User: What is the target?

Model: It is a DUF7716 domain-containing protein from Cystobacterineae, possibly just one domain of it.

User: I have these sequences for it and a nanobody. Where is the site?

Target: MSAEKFESLGQVLLAVDEDRTYGFALYMRDGPPWLESTECMFLERDVYSGDLPEAAANNGLRYILSGSHVFQVVNNARLQRPDVGVSGLVEALSFYFRNDAFILF

Starting nanobody: QVQLQESGGGLVQAGGSLRLSCAASGSITSSNMAGWYRQAPGKQREFVAISWRDLTNYAGSVKGRFTISRDNAKNTVYLQMNSLEPEDTAVYYCNVPIGKSEYWGQGTQVTVSA

Predicted structure:
């Protein structure tokens, strides 16, 4: 099993994968504003209980969005702009978190 | 709160077709992203198809064989599955993100026999 470690938000968004969605979630210290370098954890979680994973709890992180939401935001951004860069992905995620709607580029 | 109910699954021989439906209890619009996902035993749930406005995308393994569509007046999302293969055997789930809430149906079983 992979060690649960801090990653940068940019790393997480670039590594979004088709099968790391439903059972995962994004955890961060705070809501936006975010940068590519913002620390986060992308962790397996119990979807039904909503319990905070131990690594997130031990590091003072809170739930931000499900892995499915993150995947959908990234995929939506790439549908609009196939060459969107990581800063655009961070902007799209921030917009979704603040507005409960997908950004329009 | 939105509830989603998938239907249309079943047993089909390889090469066959099925059409899945996902009925939503609340209004959905083209600005809501709708998706189909699937989960085989012992695997993580994986992306199959998404639809947002006039744009669609598909997992590489299903491209050319599956078509997502939607009828927003009926609050229903569809997945037309053609040229089915045994590897498509899974429980299929629909998902419509609305805000920060996560809405999934209970799934519909698709079994493709050789």
């Amino acid at each position: 099993m992979s060690a649960e470690k801090f990653e940068s938000l940019g790393q997480v968004l670039l590594a979004v994968d088709e099968d790391r969605t439903y059972g995962f979630a994004l955890y961060m210290r705070d809501g936006p504003p975010w940068l590519e370098s913002t620390e986060c954890m992308f962790l397996e979680r119990d979807v039904y209980s909503g319990d905070l994973p131990e690594a997130a709890a031990n590091n003072g992180l809170r739930y931000i969005l499900s892995g499915s939401h993150v995947f959908q935001v990234v995929n939506n951004a790439r549908l609009q702009r196939p060459d969107v860069g990581v800063s655009g992905l961070v902007e799209a995620l921030s917009f979704y978190f603040r507005n409960d709607a997908f950004i329009l580029f | 709160q939105v509830q989603l109910q998938e239907s249309g699954g079943g047993l089909v021989q390889a090469g066959g077709s099925l059409r899945l439906s996902c009925a939503a209890s609340g209004s959905i619009t083209s600005s809501n992203m709708a998706g189909w996902y699937r989960q085989a035993p012992g695997k993580q749930r994986e992306f199959v198809a998404i639809s947002w406005r006039d744009l669609t995308n598909y997992a590489g393994s299903v491209k050319g064989r599956f078509t997502i569509s939607r009828d927003n007046a009926k609050n229903t999302v569809y997945l037309q599955m053609n040229s089915l293969e045994p590897e498509d055997t899974a429980v299929y789930y629909c998902n419509v993100p609305i805000g920060k809430s996560e809405y999934w149906g209970q799934g519909t079983q698709v079994t493709v026999s050789a």

Model: It spans the target's helical residues from Ser68 to Leu79, plus Tyr96 and Phe97, a strand around Leu65, and loops bearing Glu18, Asp19 and Asp100. Numbering is sequential along each chain, without an antibody scheme. Every structure and binding outcome here is computed, with nothing measured.

User: What do K100G and S101E do in CDR3?

Model: Predicted affinity falls sharply, and no reliable pose emerges. Binder Lys100 lies against target Leu65 and Phe97 and pairs with target Asp100, which glycine cannot do. Binder Ser101's backbone bonds to target His69. Either substitution could be responsible.

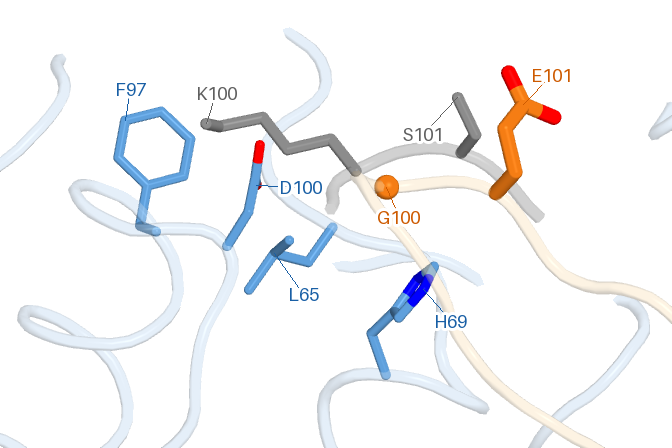
K100G and S101E near target Leu65, His69, Phe97 and Asp100, with old side chains gray, new ones orange and target residues blue. In every panel, a dashed line is a polar contact in that particular model; the text goes by what most predictions agree on, which may be fewer bonds.

User: What about P97L with E102D?

Model: Predicted binding is greatly reduced, and the pose is uncertain. In CDR3, Pro97 rests on target Gln72, while Glu102 hydrogen-bonds to target Ser66. Leucine may loosen the loop, or aspartate may fall short.

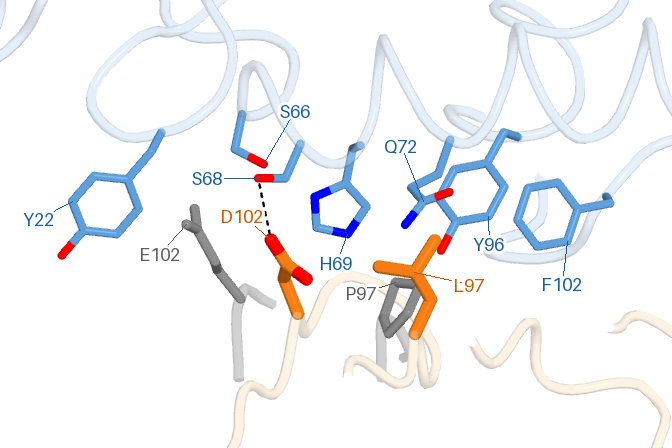
P97L and E102D near target Ser66, His69 and Gln72.

User: And K100R with E102R?

Model: The modelled interaction gets much weaker, with no dependable placement. Arginine keeps the charge at binder position 100 but changes its shape, and reverses the charge beside target Ser66 and His69. Their effects cannot be separated.

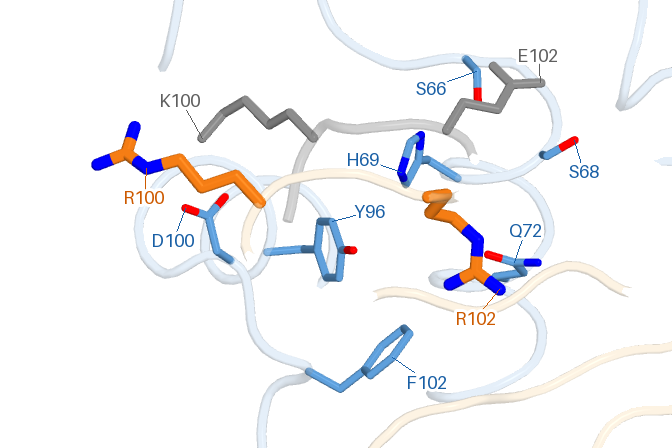
K100R and E102R, overlaid on the earlier pose, near target Ser66, His69 and Asp100.

User: How do W52Y and A59R fare in CDR2?

Model: Predicted affinity rises, making this mutant the template, the design that further substitutions build on. Binder Tyr52 keeps tryptophan's contacts with target Asn76 and Gln80 but drops Phe102 and Leu104. Where alanine only grazes target Glu18, Arg59 forms salt bridges with Glu18 and Asp19. That charge pairing plausibly outweighs some lost framework contacts, though neither substitution is tested alone.

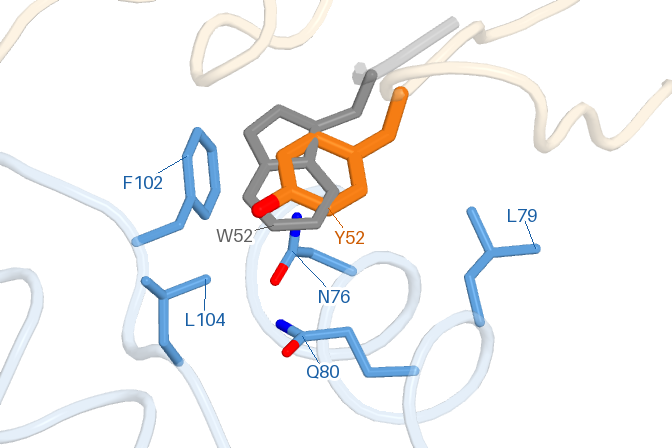
W52Y near target Asn76, Gln80, Phe102 and Leu104.

User: What happens with T56E and G99I?

Model: The pair is predicted to diminish binding severely, leaving the pose unresolved. CDR2's Thr56 hardly reaches target Leu79, but the backbone of CDR3's Gly99 bonds to target His69 and Tyr96. Branched isoleucine may crowd that close approach.

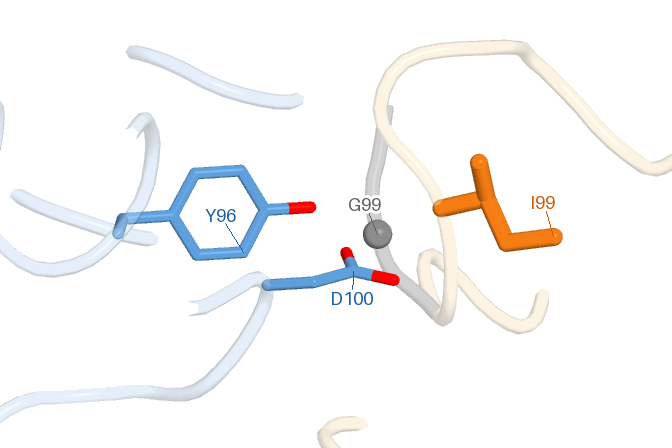
G99I near target Tyr96 and Asp100.

User: And G99R alone?

Model: Predicted binding is reduced. Binder Arg99 keeps the backbone bond to target Tyr96, while the one to His69 passes to binder Lys100. The long side chain seems to shift the loop without gaining a salt bridge.

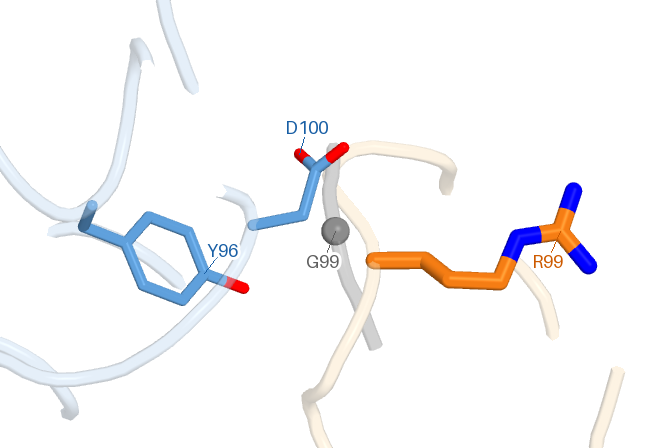
G99R near target Tyr96 and Asp100.

User: What does N57Y do in CDR2?

Model: The modelled interaction gets weaker. Binder Asn57 hydrogen-bonds to target Asn75, whereas tyrosine leans on target Leu79 instead. Despite new bonds elsewhere, the ring appears a poor trade for the small amide.

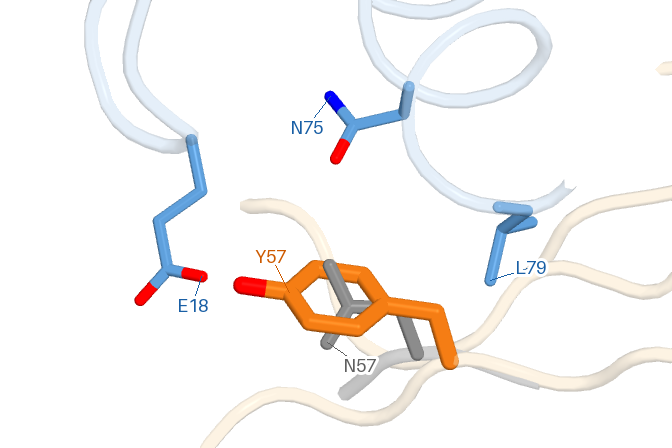
N57Y near target Asn75 and Leu79.

User: What if R59H accompanies G99R?

Model: Predicted affinity falls steeply, with no trustworthy pose. The drop exceeds that of G99R alone, implicating binder His59. Shorter and mostly neutral, it probably cannot replace arginine's salt bridges to target Glu18 and Asp19.

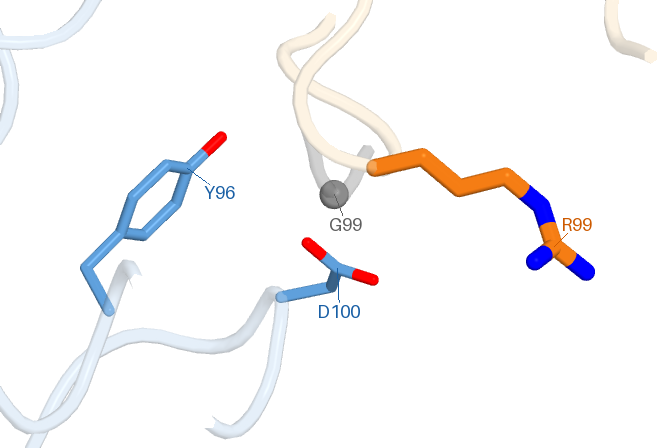
G99R near target Tyr96 and Asp100.

User: How about P97M with I98T in CDR3?

Model: Predicted binding is improved, and this becomes the template. Proline sits against target Gln72 and Phe102, whereas flexible Met97 reaches target Ser68 and His69. Thr98 makes no lasting contact, where isoleucine brushes target Tyr96. Binder Met33 now meets Tyr96 and binder Tyr37 bonds to Ser68, so the gain may reflect a wider resettling.

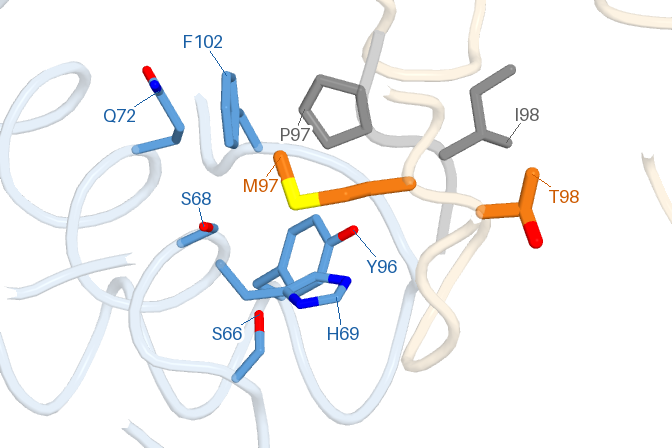
P97M and I98T near target Ser68, His69, Gln72 and Tyr96.

User: What comes of N57D with G99S?

Model: Predicted binding is essentially unchanged, so the template stays. Binder Asp57 bonds to target Asn75, which asparagine now only skims. Binder Ser99 nestles against target Tyr96 and Asp100, but binder Lys100 loses contacts. Gains and losses may cancel.

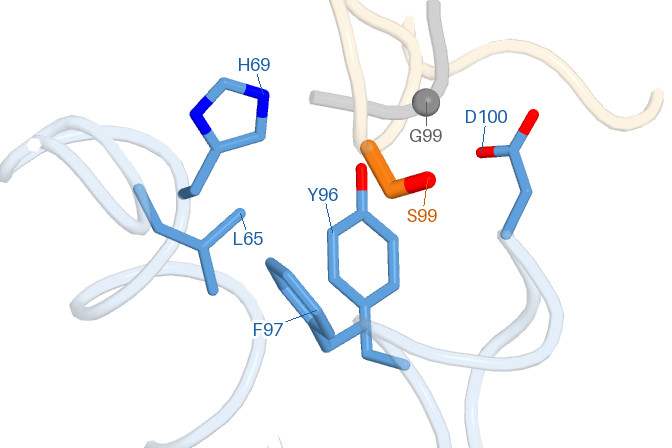
G99S near target His69, Tyr96 and Asp100.

User: And Y52W with R59K?

Model: Predicted affinity falls. In this template, binder Tyr52 hydrogen-bonds to the backbone of target Phe102. Tryptophan covers more surface but lacks that bond, and binder Lys59 pairs with target Glu18 while losing Asp19. Either loss could matter.

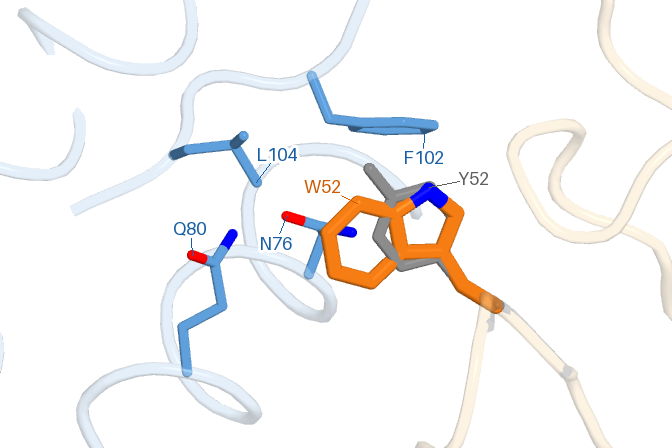
Y52W near target Asn76, Gln80, Phe102 and Leu104, with the old binder overlaid on the new pose.

User: What about N57D with G99D?

Model: The modelled interaction gets far weaker. Binder Asp57 again bonds to target Asn75, but binder Asp99 loses glycine's backbone bonds to target His69 and Tyr96. The N57D mutant with serine here holds level, which points to Asp99, perhaps repelled by target Asp100.

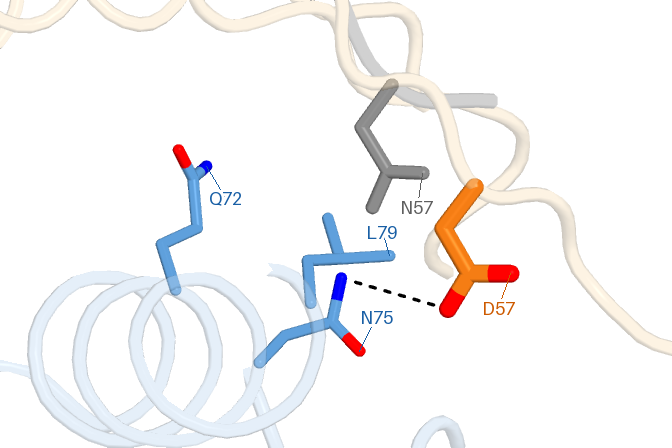
N57D near target Gln72, Asn75 and Leu79.

User: How do R59P and G99K fare?

Model: They are predicted to diminish binding heavily, and no convincing pose forms. Proline removes the charge facing target Glu18 and Asp19, while lysine adds bulk where the binder's backbone approaches target Tyr96. Both may contribute.

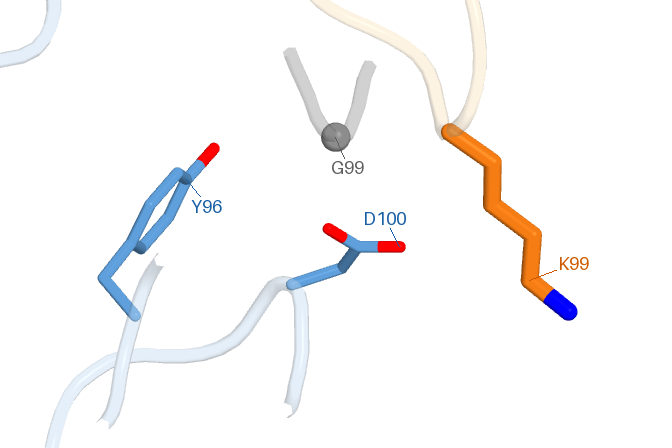
G99K, overlaid on the earlier pose, near target Tyr96 and Asp100.

User: And G99S by itself?

Model: It is predicted to boost binding and joins the template. Binder Ser99 keeps the backbone bond to target Tyr96, adds one to Asp100 and fits against both. Binder Thr98 takes over the bond to target His69, though binder Lys100 loses contacts. A small polar side chain seems to suit this spot, and N57D apparently offsets that benefit in the earlier pairing.

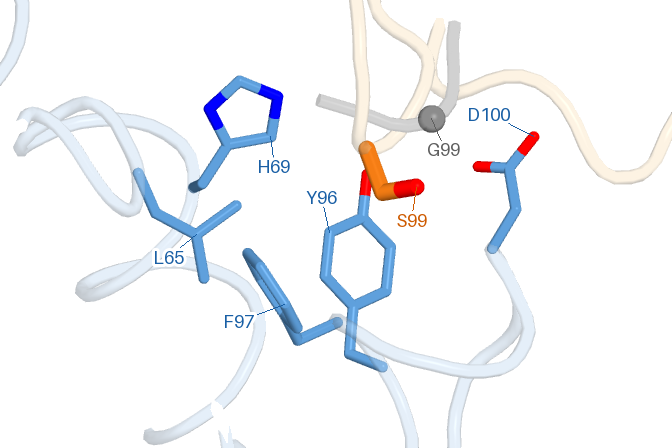
G99S near target His69, Tyr96, Phe97 and Asp100.

User: What do Y52F, R59Y, T98L and S99Y do together?

Model: Predicted binding is drastically reduced, and the pose is unreliable. The binder gives up the hydroxyl near target Phe102 and the charge facing Glu18 and Asp19, while adding bulk near His69 and Tyr96. No single substitution can be blamed.

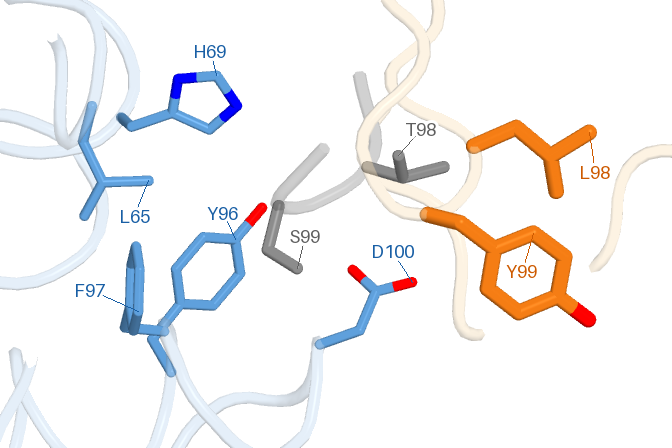
S99Y and T98L, overlaid on the earlier pose, near target His69, Tyr96 and Asp100.

User: What about L55A with R59G?

Model: The modelled interaction gets weaker. Binder Ala55 loses only leucine's faint touch on target Asn76, whereas Gly59 forfeits the salt bridges to target Glu18 and Asp19, the likelier cause.

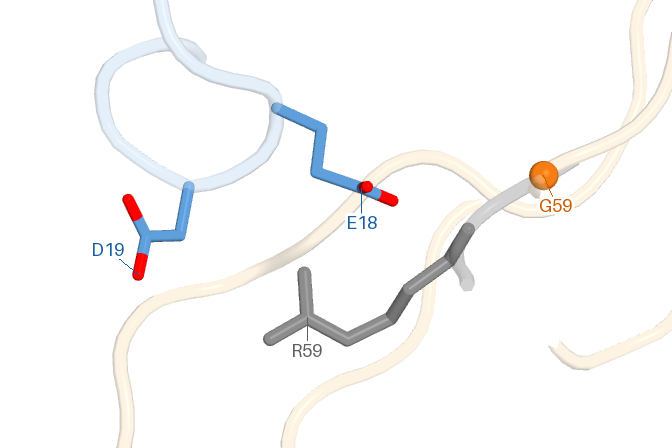
R59G near target Glu18 and Asp19.

User: And T29S in CDR1?

Model: Predicted affinity holds about level, and the template keeps Thr29. Neither side chain makes sustained contact with the target.

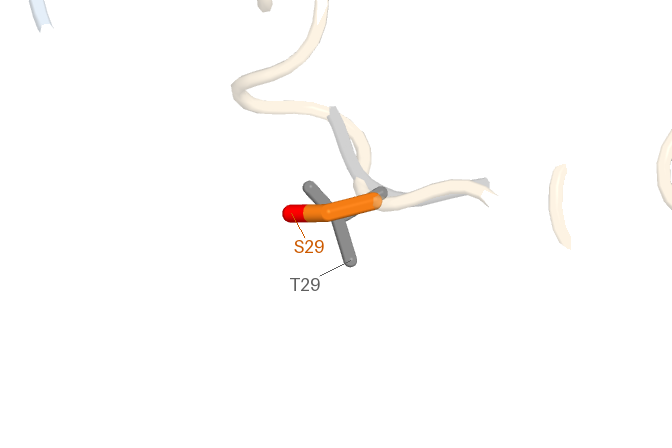
T29S, with no target residue close enough to show.

User: What happens with T98Q and E102D?

Model: Predicted affinity falls a long way. Binder Gln98 loses threonine's backbone bond to target His69. Binder Asp102 bonds to His69 but gives up glutamate's salt bridge to target Arg45 and bond to Tyr63, perhaps for lack of reach. Binder Ser99 also slips off target Tyr96, so the damage may be shared.

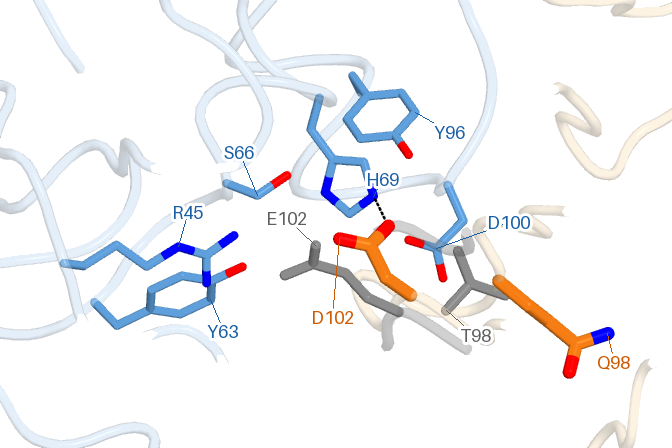
E102D and T98Q near target Arg45, Tyr63 and His69.

User: How do I50L, R53Q, L55T and R59K fare in CDR2?

Model: Predicted binding is improved, and all are carried forward. Binder Leu50 meets target Gln72 as isoleucine does, while Gln53 and Thr55 make no stable contact, replacing residues that make little or none. Binder Lys59 keeps the salt bridge to target Glu18 but not Asp19. In the framework, Tyr37 switches its bond from target Ser68 to Gln72, and Glu46 meets target Asp19. These contacts do not clearly explain the gain.

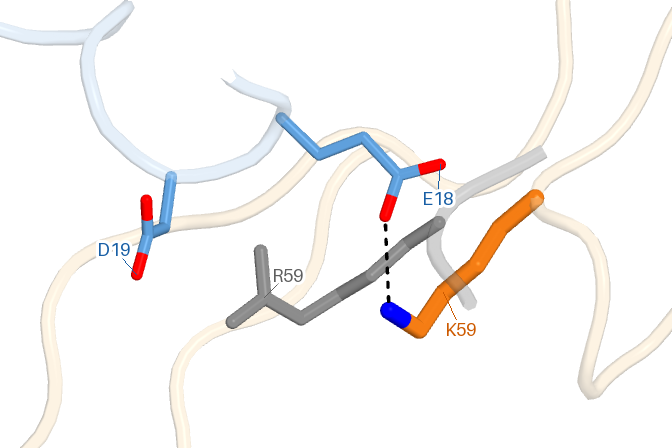
R59K near target Glu18 and Asp19.

User: Which design is best overall?

Model: That mutant, whose predicted binding is far stronger than the starting nanobody's, with a confidently modelled interface. It carries I50L, W52Y, R53Q, L55T, A59K, P97M, I98T and G99S.

Final nanobody: QVQLQESGGGLVQAGGSLRLSCAASGSITSSNMAGWYRQAPGKQREFVALSYQDTTNYKGSVKGRFTISRDNAKNTVYLQMNSLEPEDTAVYYCNVMTSKSEYWGQGTQVTVSA

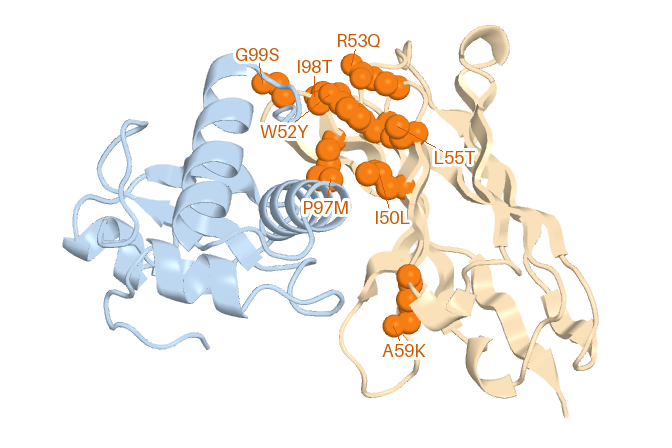
The whole final complex, with the target pale blue, the binder pale orange and side chains that differ from the start as orange spheres.

User: What does this target want from a binder?

Model: The predictions favor a CDR3 lying close along target His69, Tyr96 and Asp100. Binder position 99 does best with serine and tolerates glycine, while every mutant with a bulky or charged residue there fares worse. Around it, they favor Met97 against target Ser68 and His69, Lys100 spanning target Phe97 and Asp100, and Glu102 reaching target Arg45, although these preferences rest on combined substitutions.

In CDR2, they favor arginine or lysine at 59 facing target Glu18, tyrosine at 52 bonding to the backbone of target Phe102, and asparagine at 57 beside target Asn75. Binder Met33, Tyr37, Phe47 and Leu50 gather around target Gln72, though only position 50 is varied. The predictions argue against crowding position 99, removing the positive charge at 59, placing tyrosine at 57 or shortening the binder's Glu102.